Side-chain replacements in a nanobody against a 23S rRNA methyltransferase

Target, the 23S rRNA methyltransferase from Bdellovibrionales: MIEISSKTNDHFRRWSDLSSARGIKKHSEFILMGEKLIEEFLENPNFRIKGEIVHEDLKSVTMTAPKLKGQRIPVFKLPKALFNEIDVVGTHYNLLVLEPKEIAPLTTAKAEGLEVISPLGDPSNLGALARSSLAFGASKMILTEESCSPYHPKAIKASAGALLKLPLFKIGKFADFVSNNDQIYALDMKGESVANFKWPKNVRIALGEEGPGFSGIKNLQRLSVATQSVESLNATVAGSIALYSYSCQHR

Starting nanobody, numbered sequentially along the chain: EVQLVESGGGLVKPGGSLRLSCAASGFTFSPIAMAWFRQAPGKEREFVSAIFPNGFALYADSVKGRFTISRDNAKNSLYLQMNSLRAEDTAVYYCAAITLGGTGEYRFYWGQGTLVTVSS

This is the structural model for those sequences.
Amino acid sequence: MIEISSKTNDHFRRWSDLSSARGIKKHSEFILMGEKLIEEFLENPNFRIKGEIVHEDLKSVTMTAPKLKGQRIPVFKLPKALFNEIDVVGTHYNLLVLEPKEIAPLTTAKAEGLEVISPLGDPSNLGALARSSLAFGASKMILTEESCSPYHPKAIKASAGALLKLPLFKIGKFADFVSNNDQIYALDMKGESVANFKWPKNVRIALGEEGPGFSGIKNLQRLSVATQSVESLNATVAGSIALYSYSCQHR
Amino acid sequence: EVQLVESGGGLVKPGGSLRLSCAASGFTFSPIAMAWFRQAPGKEREFVSAIFPNGFALYADSVKGRFTISRDNAKNSLYLQMNSLRAEDTAVYYCAAITLGGTGEYRFYWGQGTLVTVSS
């Protein structure tokens, strides 16, 4: 067990930088936070573990994990004050430092099943969309330049781990992609009602609420979730209803 | 005819718990997405929670971690377990069935509501 007692330590500085896309990319690390997420991860480790972080009241979970038998994973002990600076989700549980996977560029001209484009900068919104996408059978999630990192600790937590399971691909700016590719459907406040829509089996849909995100973008077919008796639905609920509508038509 | 009947509302002190129930009849329950909404005096009806047939559940941010939605398809029943109640949770709570109407729009079938009052 390696003890770290100073903010000037190179490990601490690096971990402090992992709440941003730039820091995650620069250091090729991210931190998995949350007891349930870590327990699920340890049953089927699908990312390389670079280290475990504990404070004085925690015991290592990687040292006794059956699926990691024979592996030597560094365990770092921090004072609670420093630990709490790293634990940005506030789980108060062991933290795992993992190596992110390379996110390949999207190279397919046509959708394969349900593909979800998520130009969402807010980690909680990206996570919620990923969770819904997995639940309703999306084949992949497509990240844009506008997207936050899928490895942001808050995004992973909000996704209930879906961001570690969905196939992830990347494109550049969303508007540029729409200009140069097949027509893409987008969930918007106004558009053709999802209830009337015949979903293509192979489809790309852009989901999420953004300021200027979808406004002014041409070549989008816009869909809406219109309801009686409710002025507006939360974007996550509306998105989930749209994805559910697809899943009902293409089981 | 579709009927949704809520029960379990009442007066509770802050920090307390209540369990709401909704008995559904007049339609095939198991393939239908179900939801809870609430309406405080002078405010618009707002989303609380939803549960889809595959068990996927959504929650409004204001209730995450405190409220749990569940369903029992065998009993045609929807539930809302409300813990750590706060004064701002005071509202009439409505059960809703979210269906696709024949006219091309989602249709909400509403219950009559059950009042929850959180007060010292």
């Amino acid at each position: 067990m390696i003890e770290i007692s100073s903010k000037t330590n190179d490990h601490f500085r690096r971990w402090s930088d992992l709440s941003s896309a730039r820091g995650i990319k620069k250091h090729s690390e991210f931190i998995l936070m949350g007891e349930k997420l870590i327990e699920e991860f340890l049953e089927n480790p699908n990312f390389r573990i670079k280290g475990e972080i504990v404070h004085e009241d925690l015991k290592s979970v990687t040292m006794t994990a059956p699926k990691l038998k024979g592996q030597r994973i560094p365990v770092f002990k921090l004072p609670k004050a420093l630990f709490n600076e790293i634990d940005v989700v506030g789980t108060h549980y062991n933290l795992l430092v993992l190596e992110p996977k390379e996110i390949a560029p999207l190279t397919t001209a046509k959708a394969e099943g349900l593909e979800v484009i998520s130009p969402l900068g807010d980690p909680s919104n990206l996570g919620a969309l990923a969770r819904s996408s997995l639940a309703f059978g999306a084949s992949k999630m497509i990240l844009t330049e506008e997207s936050c990192s899928p490895y942001h600790p808050k995004a992973i937590k909000a996704s209930a781990g879906a961001l570690l399971k969905l196939p992830l691909f990347k494109i550049g700016k969303f508007a540029d992609f729409v200009s140069n590719n097949d027509q893409i459907y987008a969930l918007d406040m106004k558009g053709e009602s999802v209830a009337n829509f015949k979903w293509p089996k192979n489809v790309r849909i852009a989901l999420g609420e953004e300021g200027p995100g979808f406004s002014g973008i041409k070549n989008l077919q816009r869909l809406s979730v219109a309801t009686q008796s409710v002025e507006s639905l939360n974007a996550t609920v509306a998105g989930s209803i749209a994805l559910y509508s697809y899943s009902c038509q293409h089981r | 005819e579709v009927q949704l009947v809520e029960s379990g509302g009442g007066l509770v002190k802050p920090g307390g718990s209540l369990r709401l129930s909704c008995a559904a009849s007049g339609f095939t329950f198991s393939p239908i997405a179900m939801a809870w909404f609430r309406q405080a005096p002078g405010k618009e009806r707002e989303f609380v929670s939803a549960i889809f047939p595959n068990g996927f559940a959504l929650y409004a941010d204001s209730v995450k971690g405190r409220f749990t939605i569940s369903r029992d398809n065998a009993k045609n029943s929807l539930y809302l377990q409300m813990n750590s109640l706060r004064a701002e949770d005071t509202a009439v709570y409505y059960c809703a069935a979210i269906t696709l109407g024949g006219t091309g729009e989602y249709r909400f079938y509403w219950g009559q509501g059950t009042l929850v009052t959180v007060s010292s």

All structures and effects on binding were a prediction model's guesses, presumably reasonable ones, and none was measured.

1. F52V/L100I changed F52 in CDR2, which lay against target F136, S240, I241 and Y244, and L100 in CDR3, which touched target A195. With these replacements, predicted affinity fell sharply, and the starting design remained the parent. The mutant could not be placed reliably. Valine may have been too small to replace the ring, although neither replacement was tested alone.

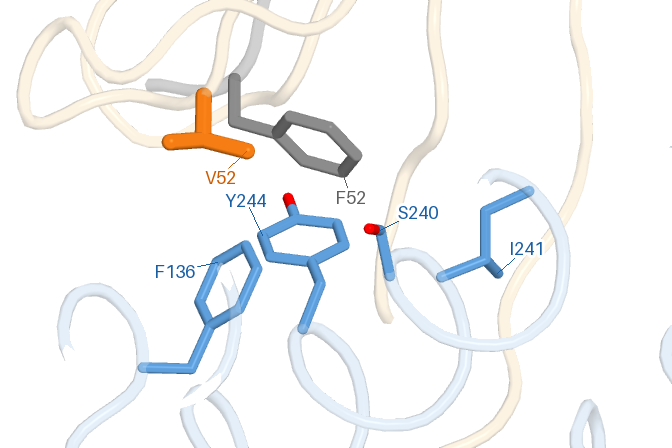
F52V beside target F136, S240, I241 and Y244, with the old side chain gray, the new one orange and target residues blue. Each close-up shows one of several predicted models, with close polar atoms joined by dashes; the text counts only contacts that most of the models share.

2. F52V/L58N paired the same valine with a change at CDR2 residue L58, which rested on target V237. This mutant was predicted to engage the target far less tightly than the parent. Again no dependable binding arrangement emerged, casting suspicion on the shared F52V.

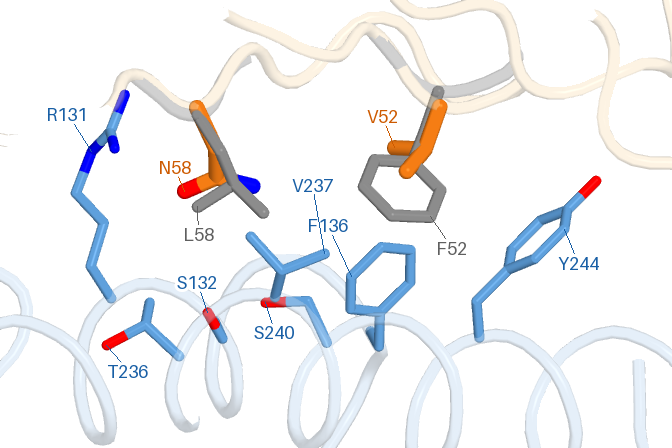
L58N/F52V laid onto the parent's pose, near target F136, V237, S240 and Y244.

3. L58Y/L100G replaced the leucines that touched target V237 and A195, respectively. The pair weakened the modelled interaction and was dropped. Y58 met target T236 and V237, and the G100 backbone hydrogen-bonded to target S245. The binder shifted, gaining contacts with target Y244 but losing the bond from its A57 backbone to target R131. That rearrangement may have cost more than it returned.

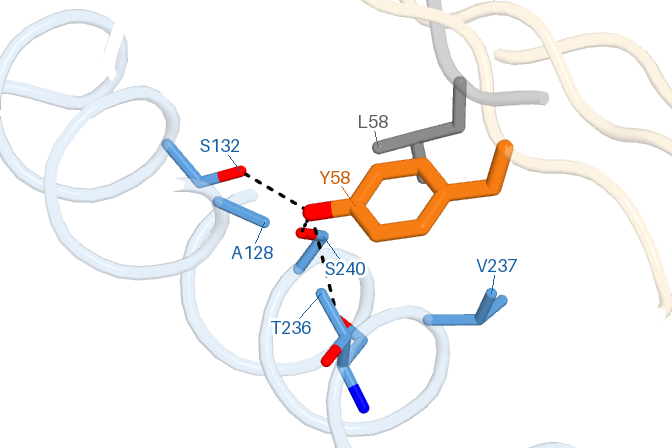
L58Y with target T236, V237 and S240.

4. A33L/G102S altered CDR1 and CDR3 residues that had no lasting target contact. Predicted affinity stayed about where it was, and the parent was kept. L33 reached target I241, while S102 found no partner. Binder Y106 and R107 gained hydrogen bonds to target Q228, but binder P31, F37 and N54 lost contacts, so gains and losses perhaps cancelled.

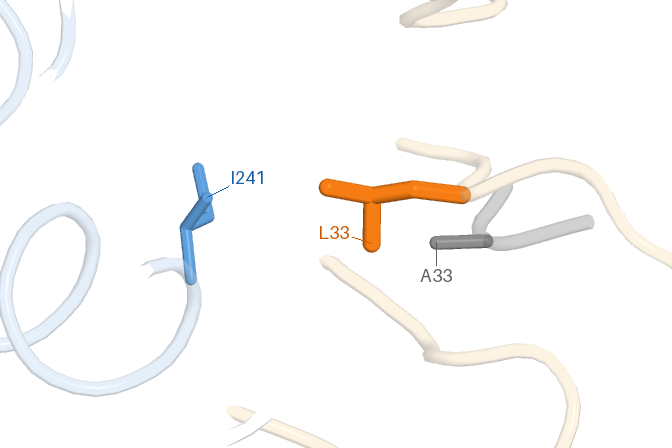
A33L with target I241.

5. L58N alone replaced the leucine resting on target V237. The binder bearing it was predicted to hold the target less tightly than the parent did. N58 formed a hydrogen bond to target S240, which apparently did not repay the lost hydrophobic contact. An amide must give up bonds to water to enter an interface.

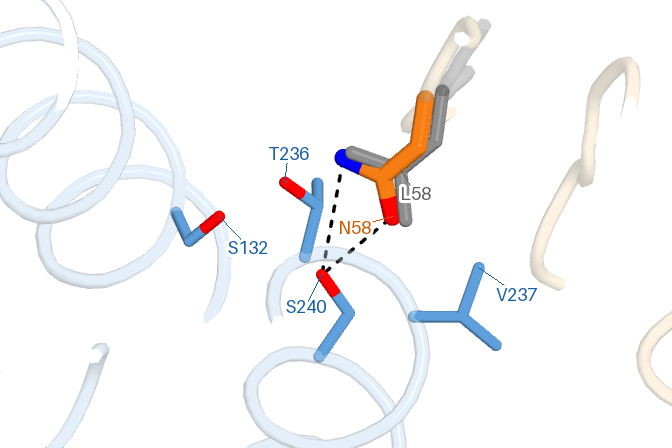
L58N with target T236, V237 and S240.

6. I98L moved a side-chain branch at a CDR3 position with no persistent target contact. It strengthened the predicted interaction, and this mutant became the parent. L98 settled against target I241 and Y244; binder A33 also met Y244, while binder Y106 left target V194. Since the two side chains are isomers, shape probably made the difference, with leucine branching farther from the backbone.

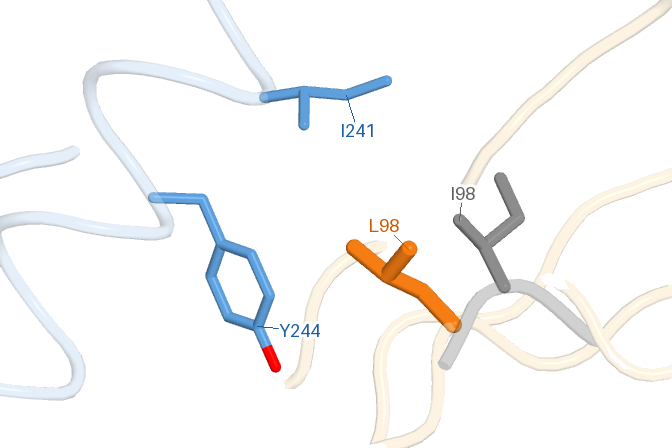
I98L with target I241 and Y244.

7. A33F/L58M changed A33, now touching target Y244, and L58, still on target V237. Predicted affinity rose, and both replacements were carried forward. F33 covered target V237 and I241, and M58 stretched across target T236, V237 and S240. Binder I32 and Y106 gained contacts, while binder P31, F37 and N54 lost some. Fuller nonpolar coverage of the target helix probably helped, though neither replacement could be credited separately.

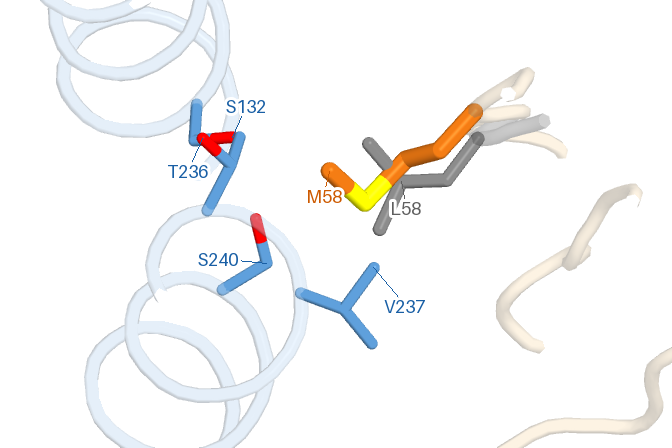
L58M with target S132, T236, V237 and S240.

8. F56Y/G104I changed CDR2 residue F56, which lay on target R131, S132, A135 and F136, and CDR3 residue G104, which grazed target A195 and N196. The mutant was predicted to bind about as tightly as the parent, which was retained. Y56 kept the ring's contacts and added hydrogen bonds to target S132; I104 made no stable contact. The hydroxyl's new bonds may merely have offset those lost to water.

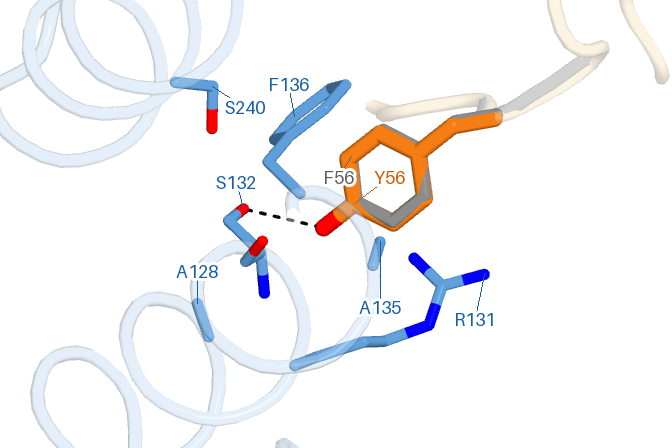
F56Y with target R131, S132, A135 and F136.

9. F56V removed the ring from that same target patch of R131, S132, A135 and F136. It greatly weakened the computed interaction. V56 reached only A135 and F136, and the binder's A57 backbone lost its bond to target R131. Since tyrosine had been tolerated, a broad ring probably both covered the patch and positioned the neighboring backbone.

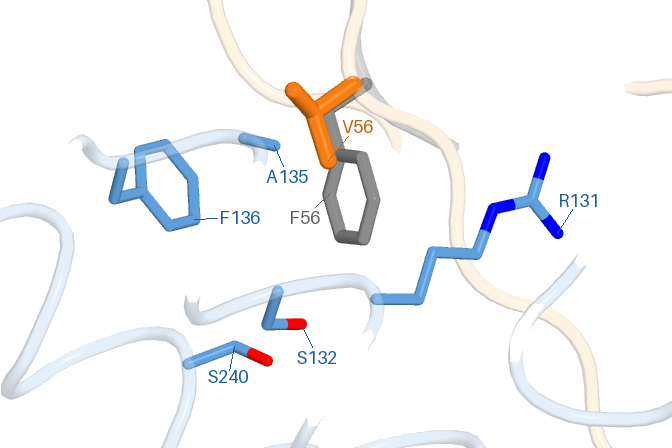
F56V with target R131, S132, A135 and F136.

10. P53L/A57T/L100V changed P53 in CDR2, which touched target Y244, A57, whose backbone bonded to target R131, and L100, which touched target A195. Predicted affinity rose, making this mutant the parent. L53 only brushed Y244, T57 kept the backbone bond, and V100 had no regular partner. Binder N54 gained contact with target Y244 and framework D61 hydrogen-bonded to target S124, while binder M58 and Y106 lost some packing. The benefit may have been indirect, since contacts at the replaced positions did not explain it.

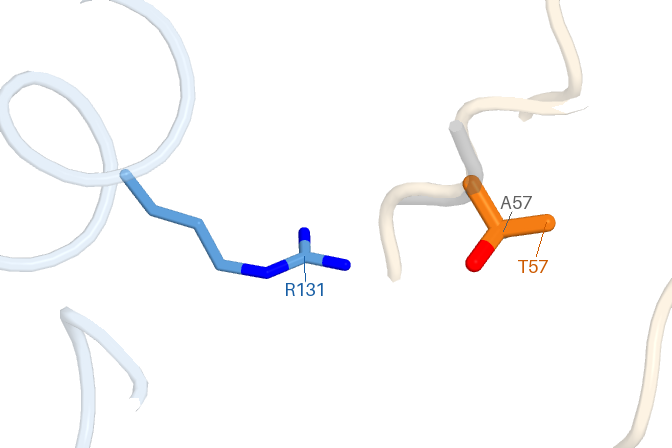
A57T with target R131.

11. F52L/M58L replaced the ring lying against target F136, S240, I241 and Y244, and the methionine on target V237 and S240. The binder bearing both was predicted to engage far less tightly than the parent, and its placement was uncertain. Leucine had served at position 58 in earlier parents, so losing F52 was the likelier cause.

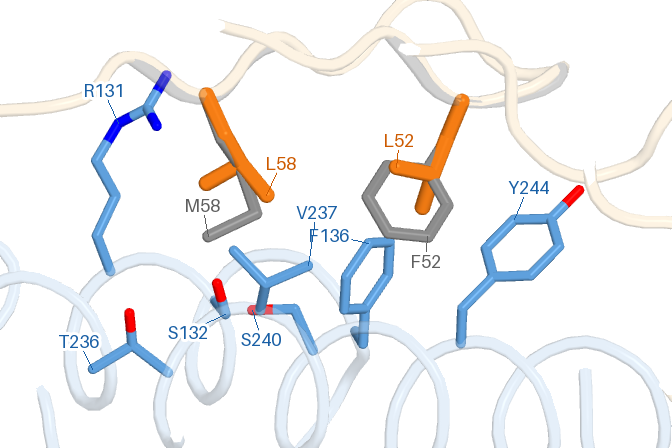
F52L/M58L laid onto the parent's pose, near target F136, V237, S240 and Y244.

12. F33V/F52M/L98M changed F52 again, along with F33, on target V237 and I241, and L98, on target I241. The combination severely weakened the modelled interaction. M98 still met I241, but V33 scarcely reached it, and M52 retained only target F136 and S240. Binder N54 also left target Y244. Removing both rings probably left the central interface underfilled.

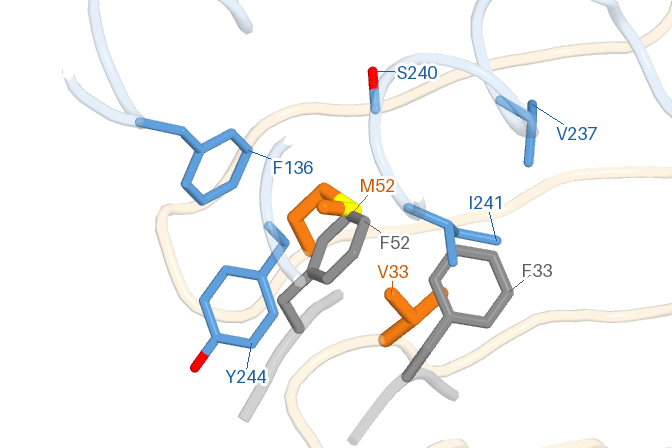
F52M/F33V with target F136, V237, S240, I241 and Y244.

13. M58Q put a polar side chain of similar length in place of the methionine on target V237 and S240. With it, predicted affinity fell. Like asparagine before it, Q58 hydrogen-bonded to S240 but gave up V237, suggesting that nonpolar character mattered here more than reach.

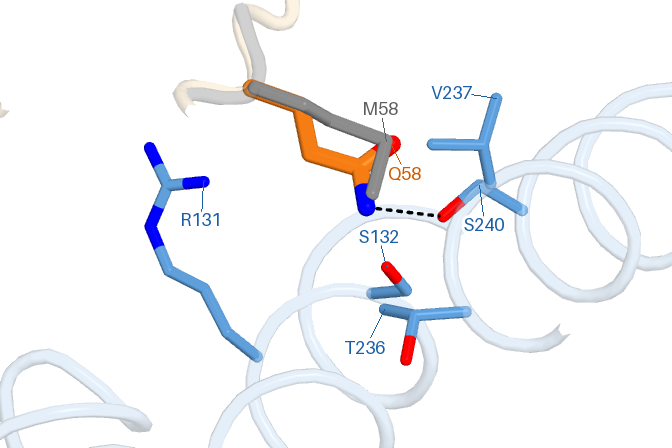
M58Q with target T236, V237 and S240.

14. F33I/F108M changed F33, on target V237 and I241, and CDR3 residue F108, on target L233. The mutant was predicted to engage about as tightly as the parent and was not adopted. I33 kept I241, while M108 only skimmed target T227, S229 and L233, and binder I32 left target Y244. New contacts from binder M58, V100 and G104 may have compensated.

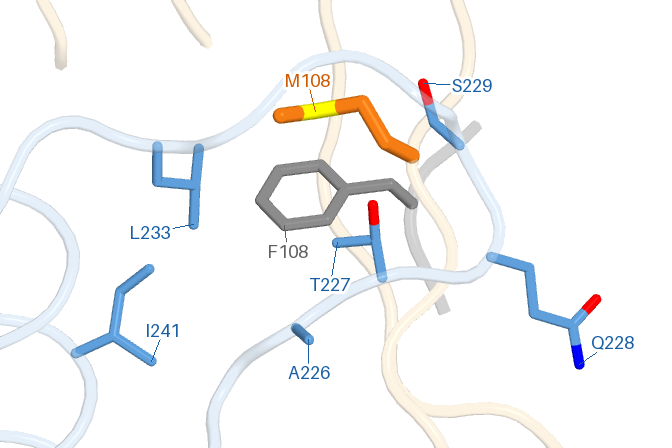
F108M with target T227, S229 and L233.

The best design was mutant 10, which carried A33F/P53L/A57T/L58M/I98L/L100V and was predicted to bind far better than the start, with a confidently modelled interface.

Its sequence: EVQLVESGGGLVKPGGSLRLSCAASGFTFSPIFMAWFRQAPGKEREFVSAIFLNGFTMYADSVKGRFTISRDNAKNSLYLQMNSLRAEDTAVYYCAALTVGGTGEYRFYWGQGTLVTVSS

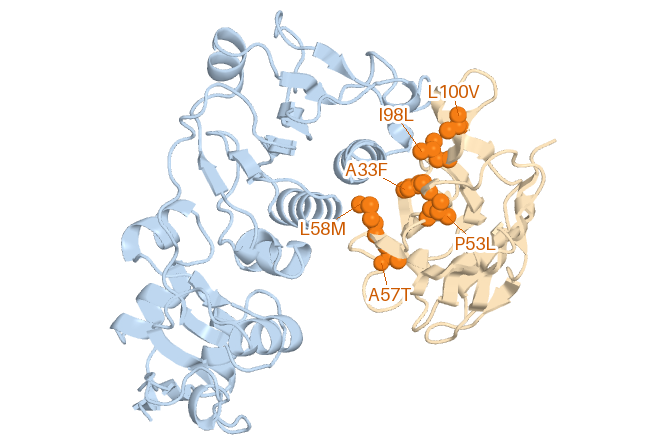
The final complex, with the target pale blue, the binder pale orange and side chains that differ from the start as orange spheres.

The predictions favored a binder that covered the target's helices with nonpolar side chains, led by aromatic rings in CDR2. Position 52 did best with phenylalanine, bridging target F136, S240, I241 and Y244, although it was never replaced alone. Position 56 accepted phenylalanine or tyrosine against target R131, S132, A135 and F136, beside the backbone bond from binder position 57 to R131.

Around those rings, the favored arrangement had leucine at 98 on target I241, a hydrophobic residue such as methionine at 58 on target V237, and a bulky nonpolar residue at 33, not necessarily aromatic. The predictions argued against giving up the ring at 52 or 56, and against trading hydrophobic contact at 58 for an amide's hydrogen bond.